Engineer: This site on a Pru domain-containing protein from Babesia sets aromatic rings among acidic side chains, so a binder has to cover greasy surface while accommodating charges that prefer water. Our binder is a nanobody, and each chain is numbered sequentially, not by an antibody scheme.

The target is: MEGCIHTLFQIRAGKCLVEGDLVQPDLRKGTLALVRTEDQLLRVQWSLRDSLEPEEAFYVFEDAYLVRIDECTDGHVYALRFTENDQELLYWMQETSIGIIKGFVDMVNHTIGYRQDNRECTMMDLE

The starting nanobody is: QVQLQESGGGLVQAGGSLRVSCAASGRRLSRYSVAWFRQAPGKEREFLAAMTQAGKTNYGDSVRGRFTISRDYAKNSVDLQLDGLRPEDTAVYYCAAAFRSTLSTSEEKYDYWGQGTQVTVSS

Here is the predicted structure of the unmutated complex.
């Protein structure tokens, strides 16, 4: 049982099902959200739109980002990518406004603070 | 592709204790939810304990108060301390992991599995 959870941003979105090379939408209507837990941890969650509990949740430690999948031209499909996870975590945005989608993605990415290897950080890796 | 290896199983007298360990290679296990299950001959797998990435835990009713799940970040492992062992605790003990945050008692919620370690409790 979690303590108080605060939703920071949310958007109407479904999951995608990946079978081999085939990506198909899960037709269920859902919500993708970035939340902050009582312990001040960030978590990305997906739930059915009429459910009080998320079906999936993933903690984030500055190691994730959302990115558009340009190969999917007939929908607004985004990947949630992690530094250390090779599972396909794909979501199709169920919003009609591209501005709403882009705003959500920008706000989530900014808040997660994914650090693409910054210009100075790699000096420790050059030893 | 986290790879899980259990260790620490063996033969123990009733009332004794063992610690079984789930070590990971390929990935940092702290990024995963981890669970322990067991399977006795002729029975279905039974949920024992789980821990999320945030340290929240869940225990099966049959083992609550006797078994303790913990993380060892230095060894990249998740351990299960087995206390007050009884002959009915005899089983193969399995470690499982999911990248999602979960405390689920259901096997299908965990994507990566070790090969198991045998625990045998003699009377």

How do they meet?

Analyst: All structures and binding outcomes here are computed predictions, not laboratory measurements. In the binder's CDR3, Phe99 rests against target Phe58, Phe82 and Asn85, Arg100 lies on Phe58, and Ser101 pairs backbones with Ala57. CDR2 covers target Tyr59, while CDR1 reaches Phe61, Asp63 and Glu84. Each variant is made from the best design so far and compared with it, and only improvements carry forward.

Engineer: With threonine in place of Arg100, does binding go down?

Analyst: Yes, predicted binding drops sharply. Arginine lies against target Phe58, whereas the threonine variant has no reliable docked arrangement. A short, branched side chain probably cannot cover that ring as arginine does.

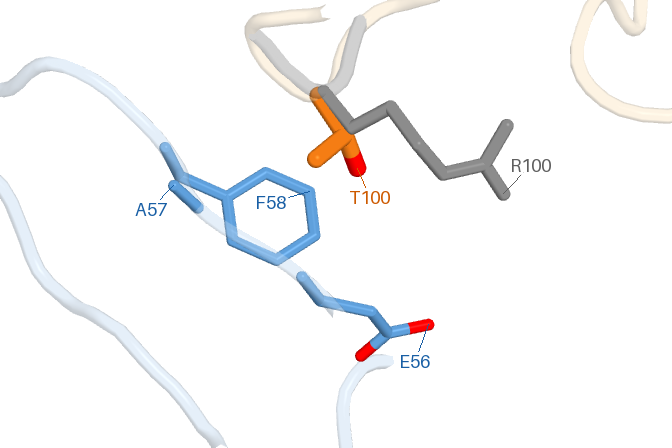
Threonine (orange) in place of Arg100 (gray), overlaid on the earlier pose, with target Glu56, Ala57 and Phe58 in blue. In every panel, a dashed line is a polar contact in that particular model; the description keeps to bonds found in a majority of the models.

Engineer: If a variant with arginine in place of Ala54 were built, would it beat the best design so far?

Analyst: Probably not; it is predicted to fall far short. This CDR2 alanine sits against target Tyr59, and with arginine the nanobody cannot be placed with confidence. The space may be too tight for so long a side chain.

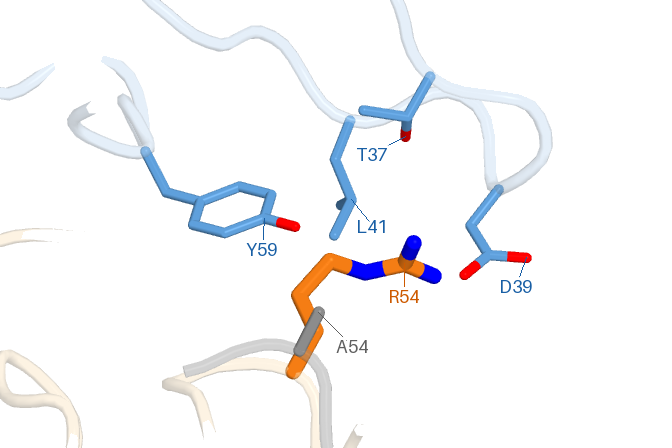
Arginine in place of Ala54, overlaid on the earlier pose near target Asp39, Leu41 and Tyr59.

Engineer: Does isoleucine in place of Asp111 hurt or help?

Analyst: It hurts predicted binding badly. The CDR3 aspartate hydrogen-bonds to target Gln87, which isoleucine's hydrocarbon side chain cannot do. That may be why no convincing complex emerges.

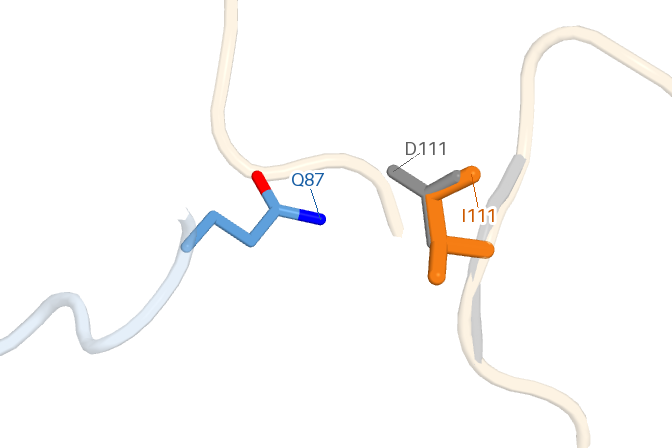
Isoleucine in place of Asp111, overlaid on the earlier pose beside target Gln87.

Engineer: Is serine in place of Asp111 favourable or unfavourable?

Analyst: Strongly unfavourable in the prediction, again with no dependable pose. Serine can form hydrogen bonds, so polarity alone seems insufficient. The position may need aspartate's reach toward target Gln87, its charge, or both.

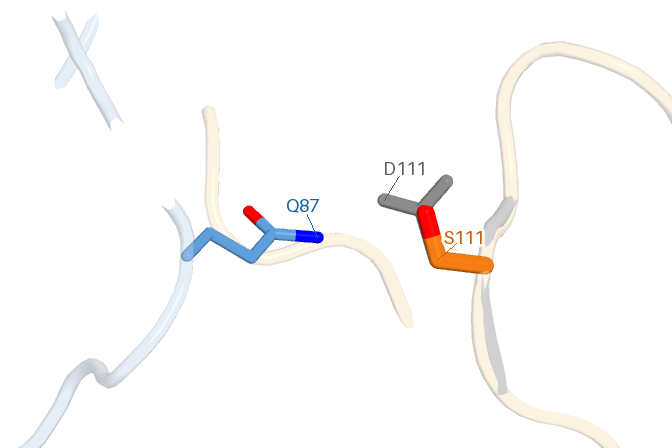
Serine in place of Asp111, overlaid on the earlier pose beside target Gln87.

Engineer: How does binding shift, if at all, with asparagine in place of Phe99?

Analyst: Computed binding shifts far downward. Phenylalanine nestles against target Phe58, Phe82 and Asn85, while the asparagine variant finds no clear placement. The small amide presumably leaves much of that surface uncovered.

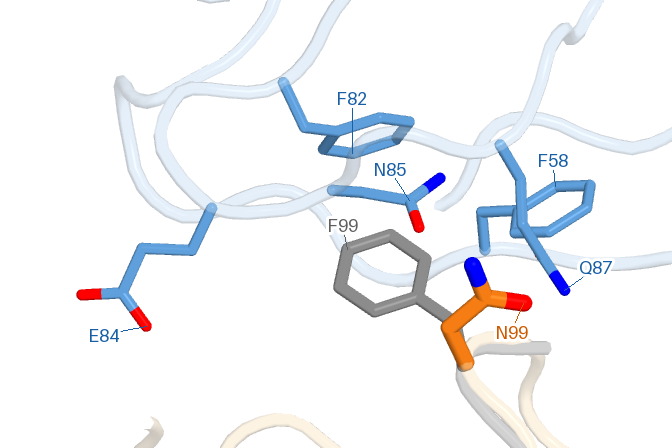
Asparagine in place of Phe99, overlaid on the earlier pose near target Phe58, Phe82 and Asn85.

Engineer: What is the impact of arginine in place of Phe99 on binding strength?

Analyst: Predicted strength increases. Arginine keeps the contact with target Phe82 and trades those with Phe58 and Asn85 for a salt bridge to Asp63 and a hydrogen bond to the Tyr59 backbone. Binder Arg31 gives up its own bond to that backbone, settles against target Asp63 and bridges to Glu84. Arginine seems to suit the spot because its long stem can pack while its charged tip reaches polar partners. Arg99 carries forward.

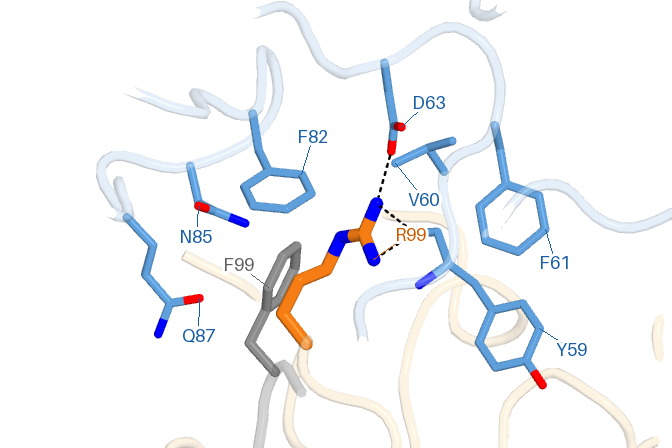
Arginine in place of Phe99, with target Tyr59, Asp63, Phe82 and Asn85.

Engineer: Does binding fall with phenylalanine in place of Tyr32?

Analyst: No, it is predicted to stay about level. The CDR1 tyrosine only grazes target Glu84 and Asn85, and phenylalanine just brushes Asp86. The salt bridge to target Glu84 passes from binder Arg31 to Arg27. The hydroxyl appears to matter little here, and Tyr32 stays.

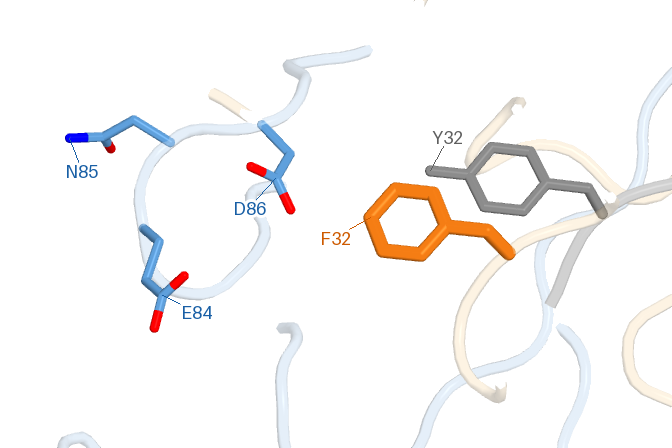
Phenylalanine in place of Tyr32, with target Glu84, Asn85 and Asp86.

Engineer: Would a variant with valine in place of Ala54 beat the best design so far?

Analyst: Probably not; they are about even as modelled. Valine leans on target Tyr59 as alanine does, although binder Arg31 loses its packing against Asp63 and its bridge to Glu84. A modest hydrophobic side chain apparently fits where arginine does not, but offers no gain, so Ala54 remains.

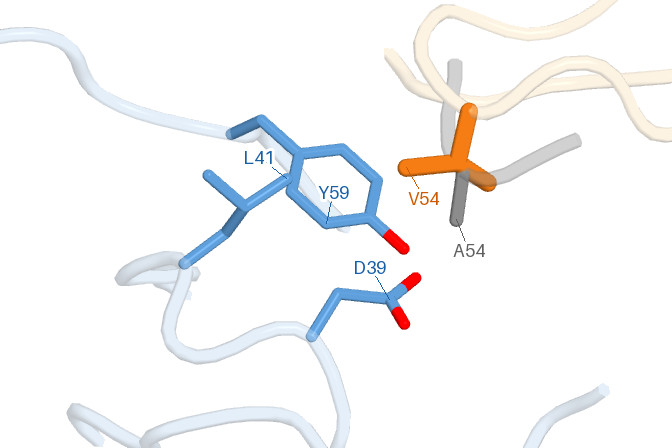
Valine in place of Ala54, with target Asp39, Leu41 and Tyr59.

Engineer: Say whether methionine in place of Arg31 hurts or helps.

Analyst: It hurts, and the predicted loss is large. This CDR1 arginine lies against target Phe61, Asp63 and Glu84, forming salt bridges with the acids. Methionine retains only Phe61. Binder Arg27 and Arg99 take up bridges to Glu84 without rescuing the variant, which suggests that positive charge matters at position 31 itself.

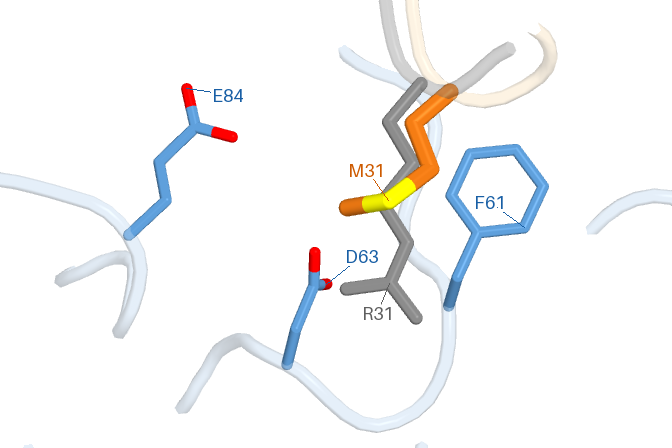
Methionine in place of Arg31, with target Phe61, Asp63 and Glu84.

Engineer: Is isoleucine in place of Gln53 favourable or unfavourable for binding?

Analyst: It is computed to be very unfavourable. In the best design so far, this CDR2 glutamine rests on target Tyr59 and Phe61; with isoleucine, the docking becomes uncertain. Branching near the backbone may fit those rings poorly, so aromatic neighbours need not call for a greasier residue.

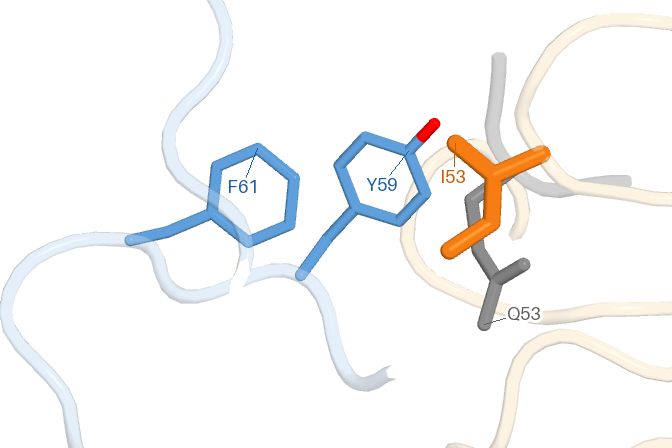
Isoleucine in place of Gln53, with target Tyr59 and Phe61.

Engineer: Which way, if any, does binding shift with isoleucine in place of Arg100?

Analyst: Steeply downward, by prediction. Isoleucine still touches target Phe58 and also meets Glu56, so the packing does not explain the drop. Both isoleucine and threonine remove a positive charge near that glutamate and branch close to the backbone, and either feature could be responsible.

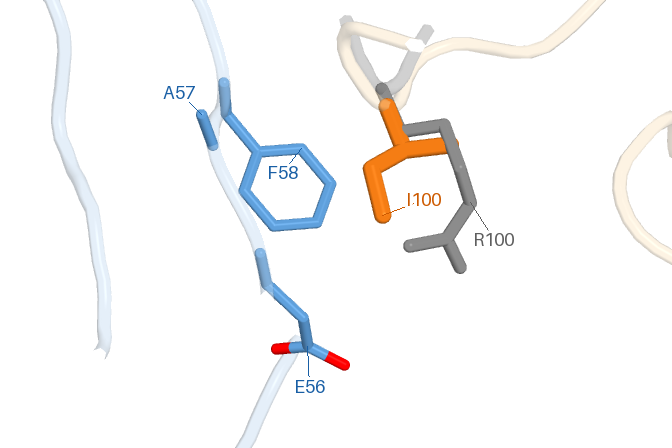
Isoleucine in place of Arg100, with target Glu56, Ala57 and Phe58.

Engineer: What does threonine in place of Ser101 do to binding strength?

Analyst: Modelled strength decreases. Threonine preserves serine's backbone pairing with target Ala57 and its packing against Ala57 and Tyr59, and even adds a hydrogen bond to the Ala57 backbone. These contacts leave the decline unexplained, and the replacement is dropped.

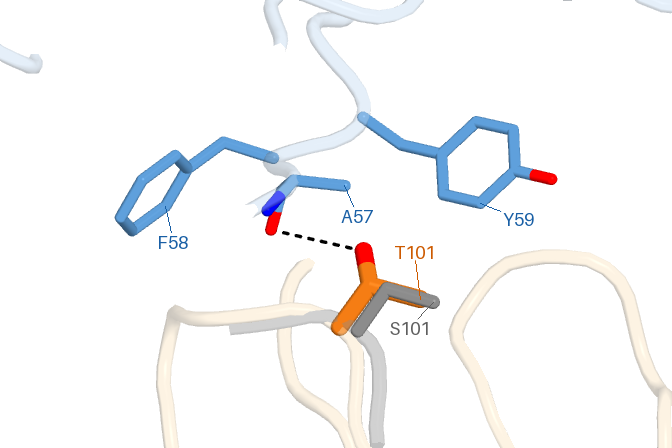
Threonine in place of Ser101, with target Ala57, Phe58 and Tyr59.

Engineer: With asparagine in place of Arg27, does binding go down?

Analyst: No, predicted binding holds roughly steady. The CDR1 arginine hydrogen-bonds to the backbone of target Glu84. Asparagine also bonds to that residue and rests against it, while binder Tyr112 gains a hydrogen bond to target Asn85. A neutral polar group seems adequate here, but without an improvement Arg27 stays.

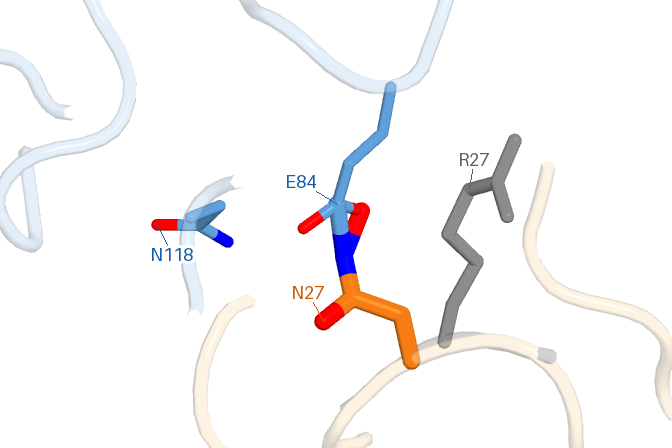
Asparagine in place of Arg27, with target Glu84 and Asn118.

Engineer: Suppose we had asparagine in place of Thr52. Would that outdo the best design so far?

Analyst: Most likely, yes; it is predicted to bind better. Neither residue at this CDR2 position keeps a steady contact with the target, but binder Tyr32 gains a hydrogen bond to target Asn85. The effect may be indirect, through the shape of the loops, though the contacts do not establish that. Asn52 carries forward with Arg99.

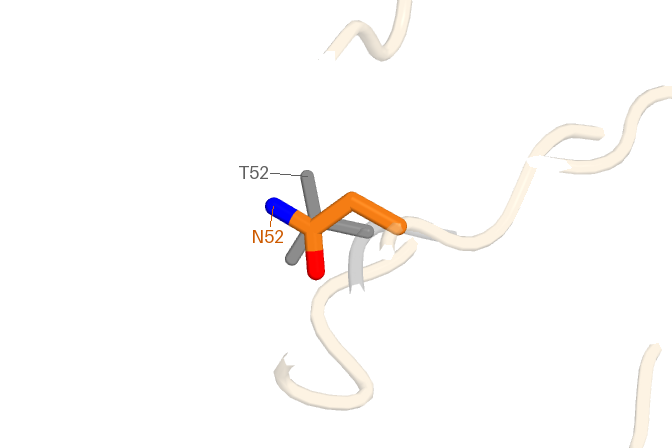
Asparagine in place of Thr52, with no target residue near enough to draw.

Engineer: Does histidine in place of Arg99 help or hurt?

Analyst: It hurts computed binding severely. Histidine touches target Phe58, Phe82 and Asn85, much like the original phenylalanine, and hydrogen-bonds to Asn85. However, arginine's links to Asp63 and the Tyr59 backbone disappear. Binder Tyr32 also loses its bond to Asn85, and binder Gln53 leaves Phe61. A shorter, mostly neutral ring probably cannot supply arginine's reach and charge.

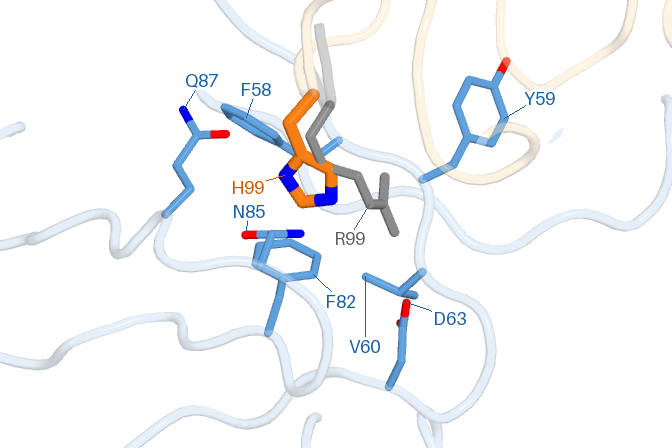
Histidine in place of Arg99, with target Phe58, Tyr59, Asp63, Phe82 and Asn85.

Engineer: State whether aspartate in place of Ser101 is favourable or unfavourable.

Analyst: Favourable, according to the prediction. Aspartate keeps the backbone pairing with target Ala57 and the packing against Ala57 and Tyr59, and adds a salt bridge to target Arg43. Binder Lys56 also gains a bridge to target Asp39. The site is largely acidic, but this position lies within reach of a basic residue, which likely explains why a negative charge suits it. Asp101 joins the best design so far.

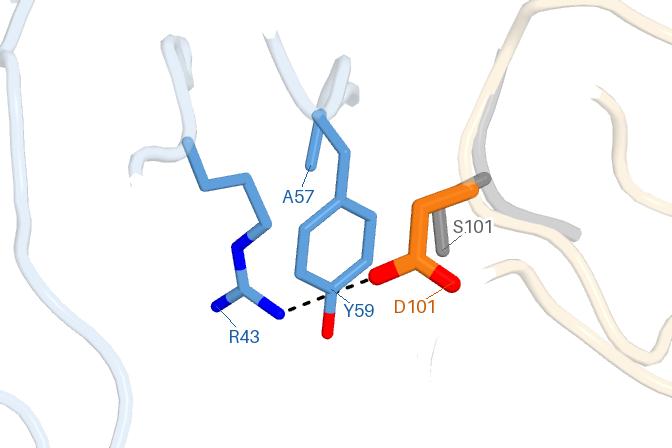
Aspartate in place of Ser101, with target Arg43, Ala57 and Tyr59.

Engineer: How does binding move, if at all, with aspartate in place of Tyr32?

Analyst: It is expected to move downward. In the current design Tyr32 has no lasting target contact, and neither does aspartate. Yet binder Arg27 stops resting on target Glu84, and the bridge from binder Lys56 to target Asp39 is lost. Since phenylalanine is tolerated in an earlier design, the ring may support the loops, or the nearby target acids may repel aspartate.

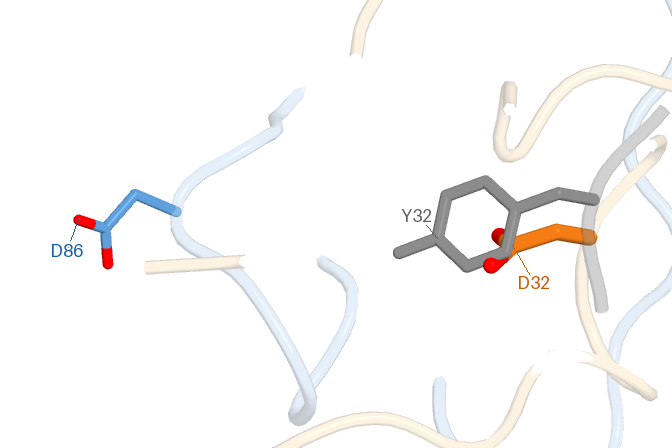
Aspartate in place of Tyr32, with target Asp86.

Engineer: Identify the impact of tryptophan in place of Asp101.

Analyst: Predicted binding strength decreases greatly. Aspartate bridges to target Arg43 while sitting close against Ala57 and Tyr59, and the tryptophan variant yields no trustworthy pose. Its large ring lacks the charge and probably crowds the backbone pairing.

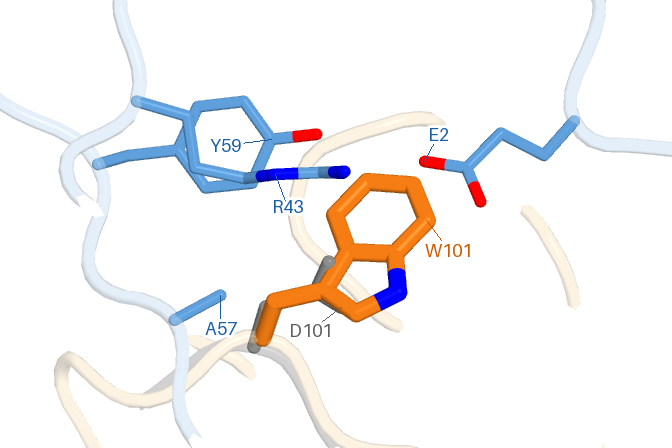
Tryptophan in place of Asp101, with target Arg43, Ala57 and Tyr59.

Engineer: Which design comes out best overall?

Analyst: The one with asparagine in place of Thr52, arginine in place of Phe99 and aspartate in place of Ser101. It is predicted to bind far better than the starting nanobody, and its interface is modelled with confidence.

Its sequence is: QVQLQESGGGLVQAGGSLRVSCAASGRRLSRYSVAWFRQAPGKEREFLAAMNQAGKTNYGDSVRGRFTISRDYAKNSVDLQLDGLRPEDTAVYYCAAARRDTLSTSEEKYDYWGQGTQVTVSS

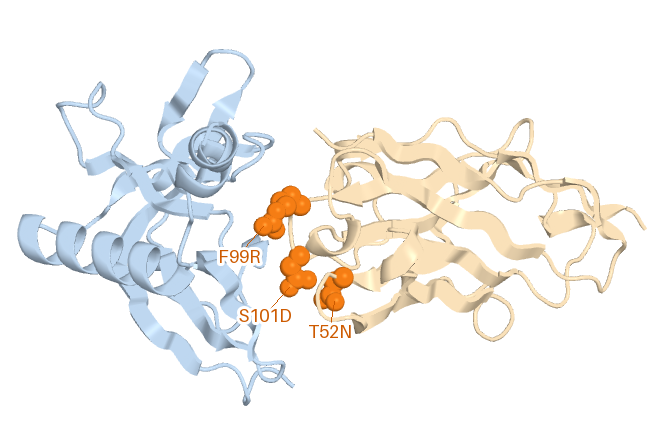
The whole final complex, with the target in pale blue, the binder in pale orange and the changed side chains Asn52, Arg99 and Asp101 as orange spheres.

Engineer: What does this target want from a binder?

Analyst: The predictions favour side chains that cover its aromatic rings while pairing with the neighbouring charges. In the final design, binder Arg31 lies on target Phe61 and bridges to Asp63 and Glu84. Binder Arg99 touches Phe82 while reaching Asp63 and the Tyr59 backbone, and binder Arg100 covers Phe58 and bridges to Glu56. Position 101 does best with a compact acid, which meets target Arg43 and preserves the backbone pairing with Ala57.

Around that core, they favour glutamine at binder position 53 against target Tyr59 and Phe61, a small residue such as alanine or valine at 54, and aspartate at 111, although its starting bond to target Gln87 is not among the final contacts. Binder Lys56 bridges to target Asp39, but no variant tests it directly. Asparagine at 52 seems to help indirectly, while 27 accepts arginine or asparagine and 32 accepts tyrosine or phenylalanine.

They argue against shorter, uncharged residues at binder positions 31, 99 and 100, bulky ones at 54 and 101, threonine at 101, isoleucine at 53, aspartate at 32, and isoleucine or serine at 111. Charge appears to work best when it is matched to each position's immediate neighbours, even on a mostly acidic surface.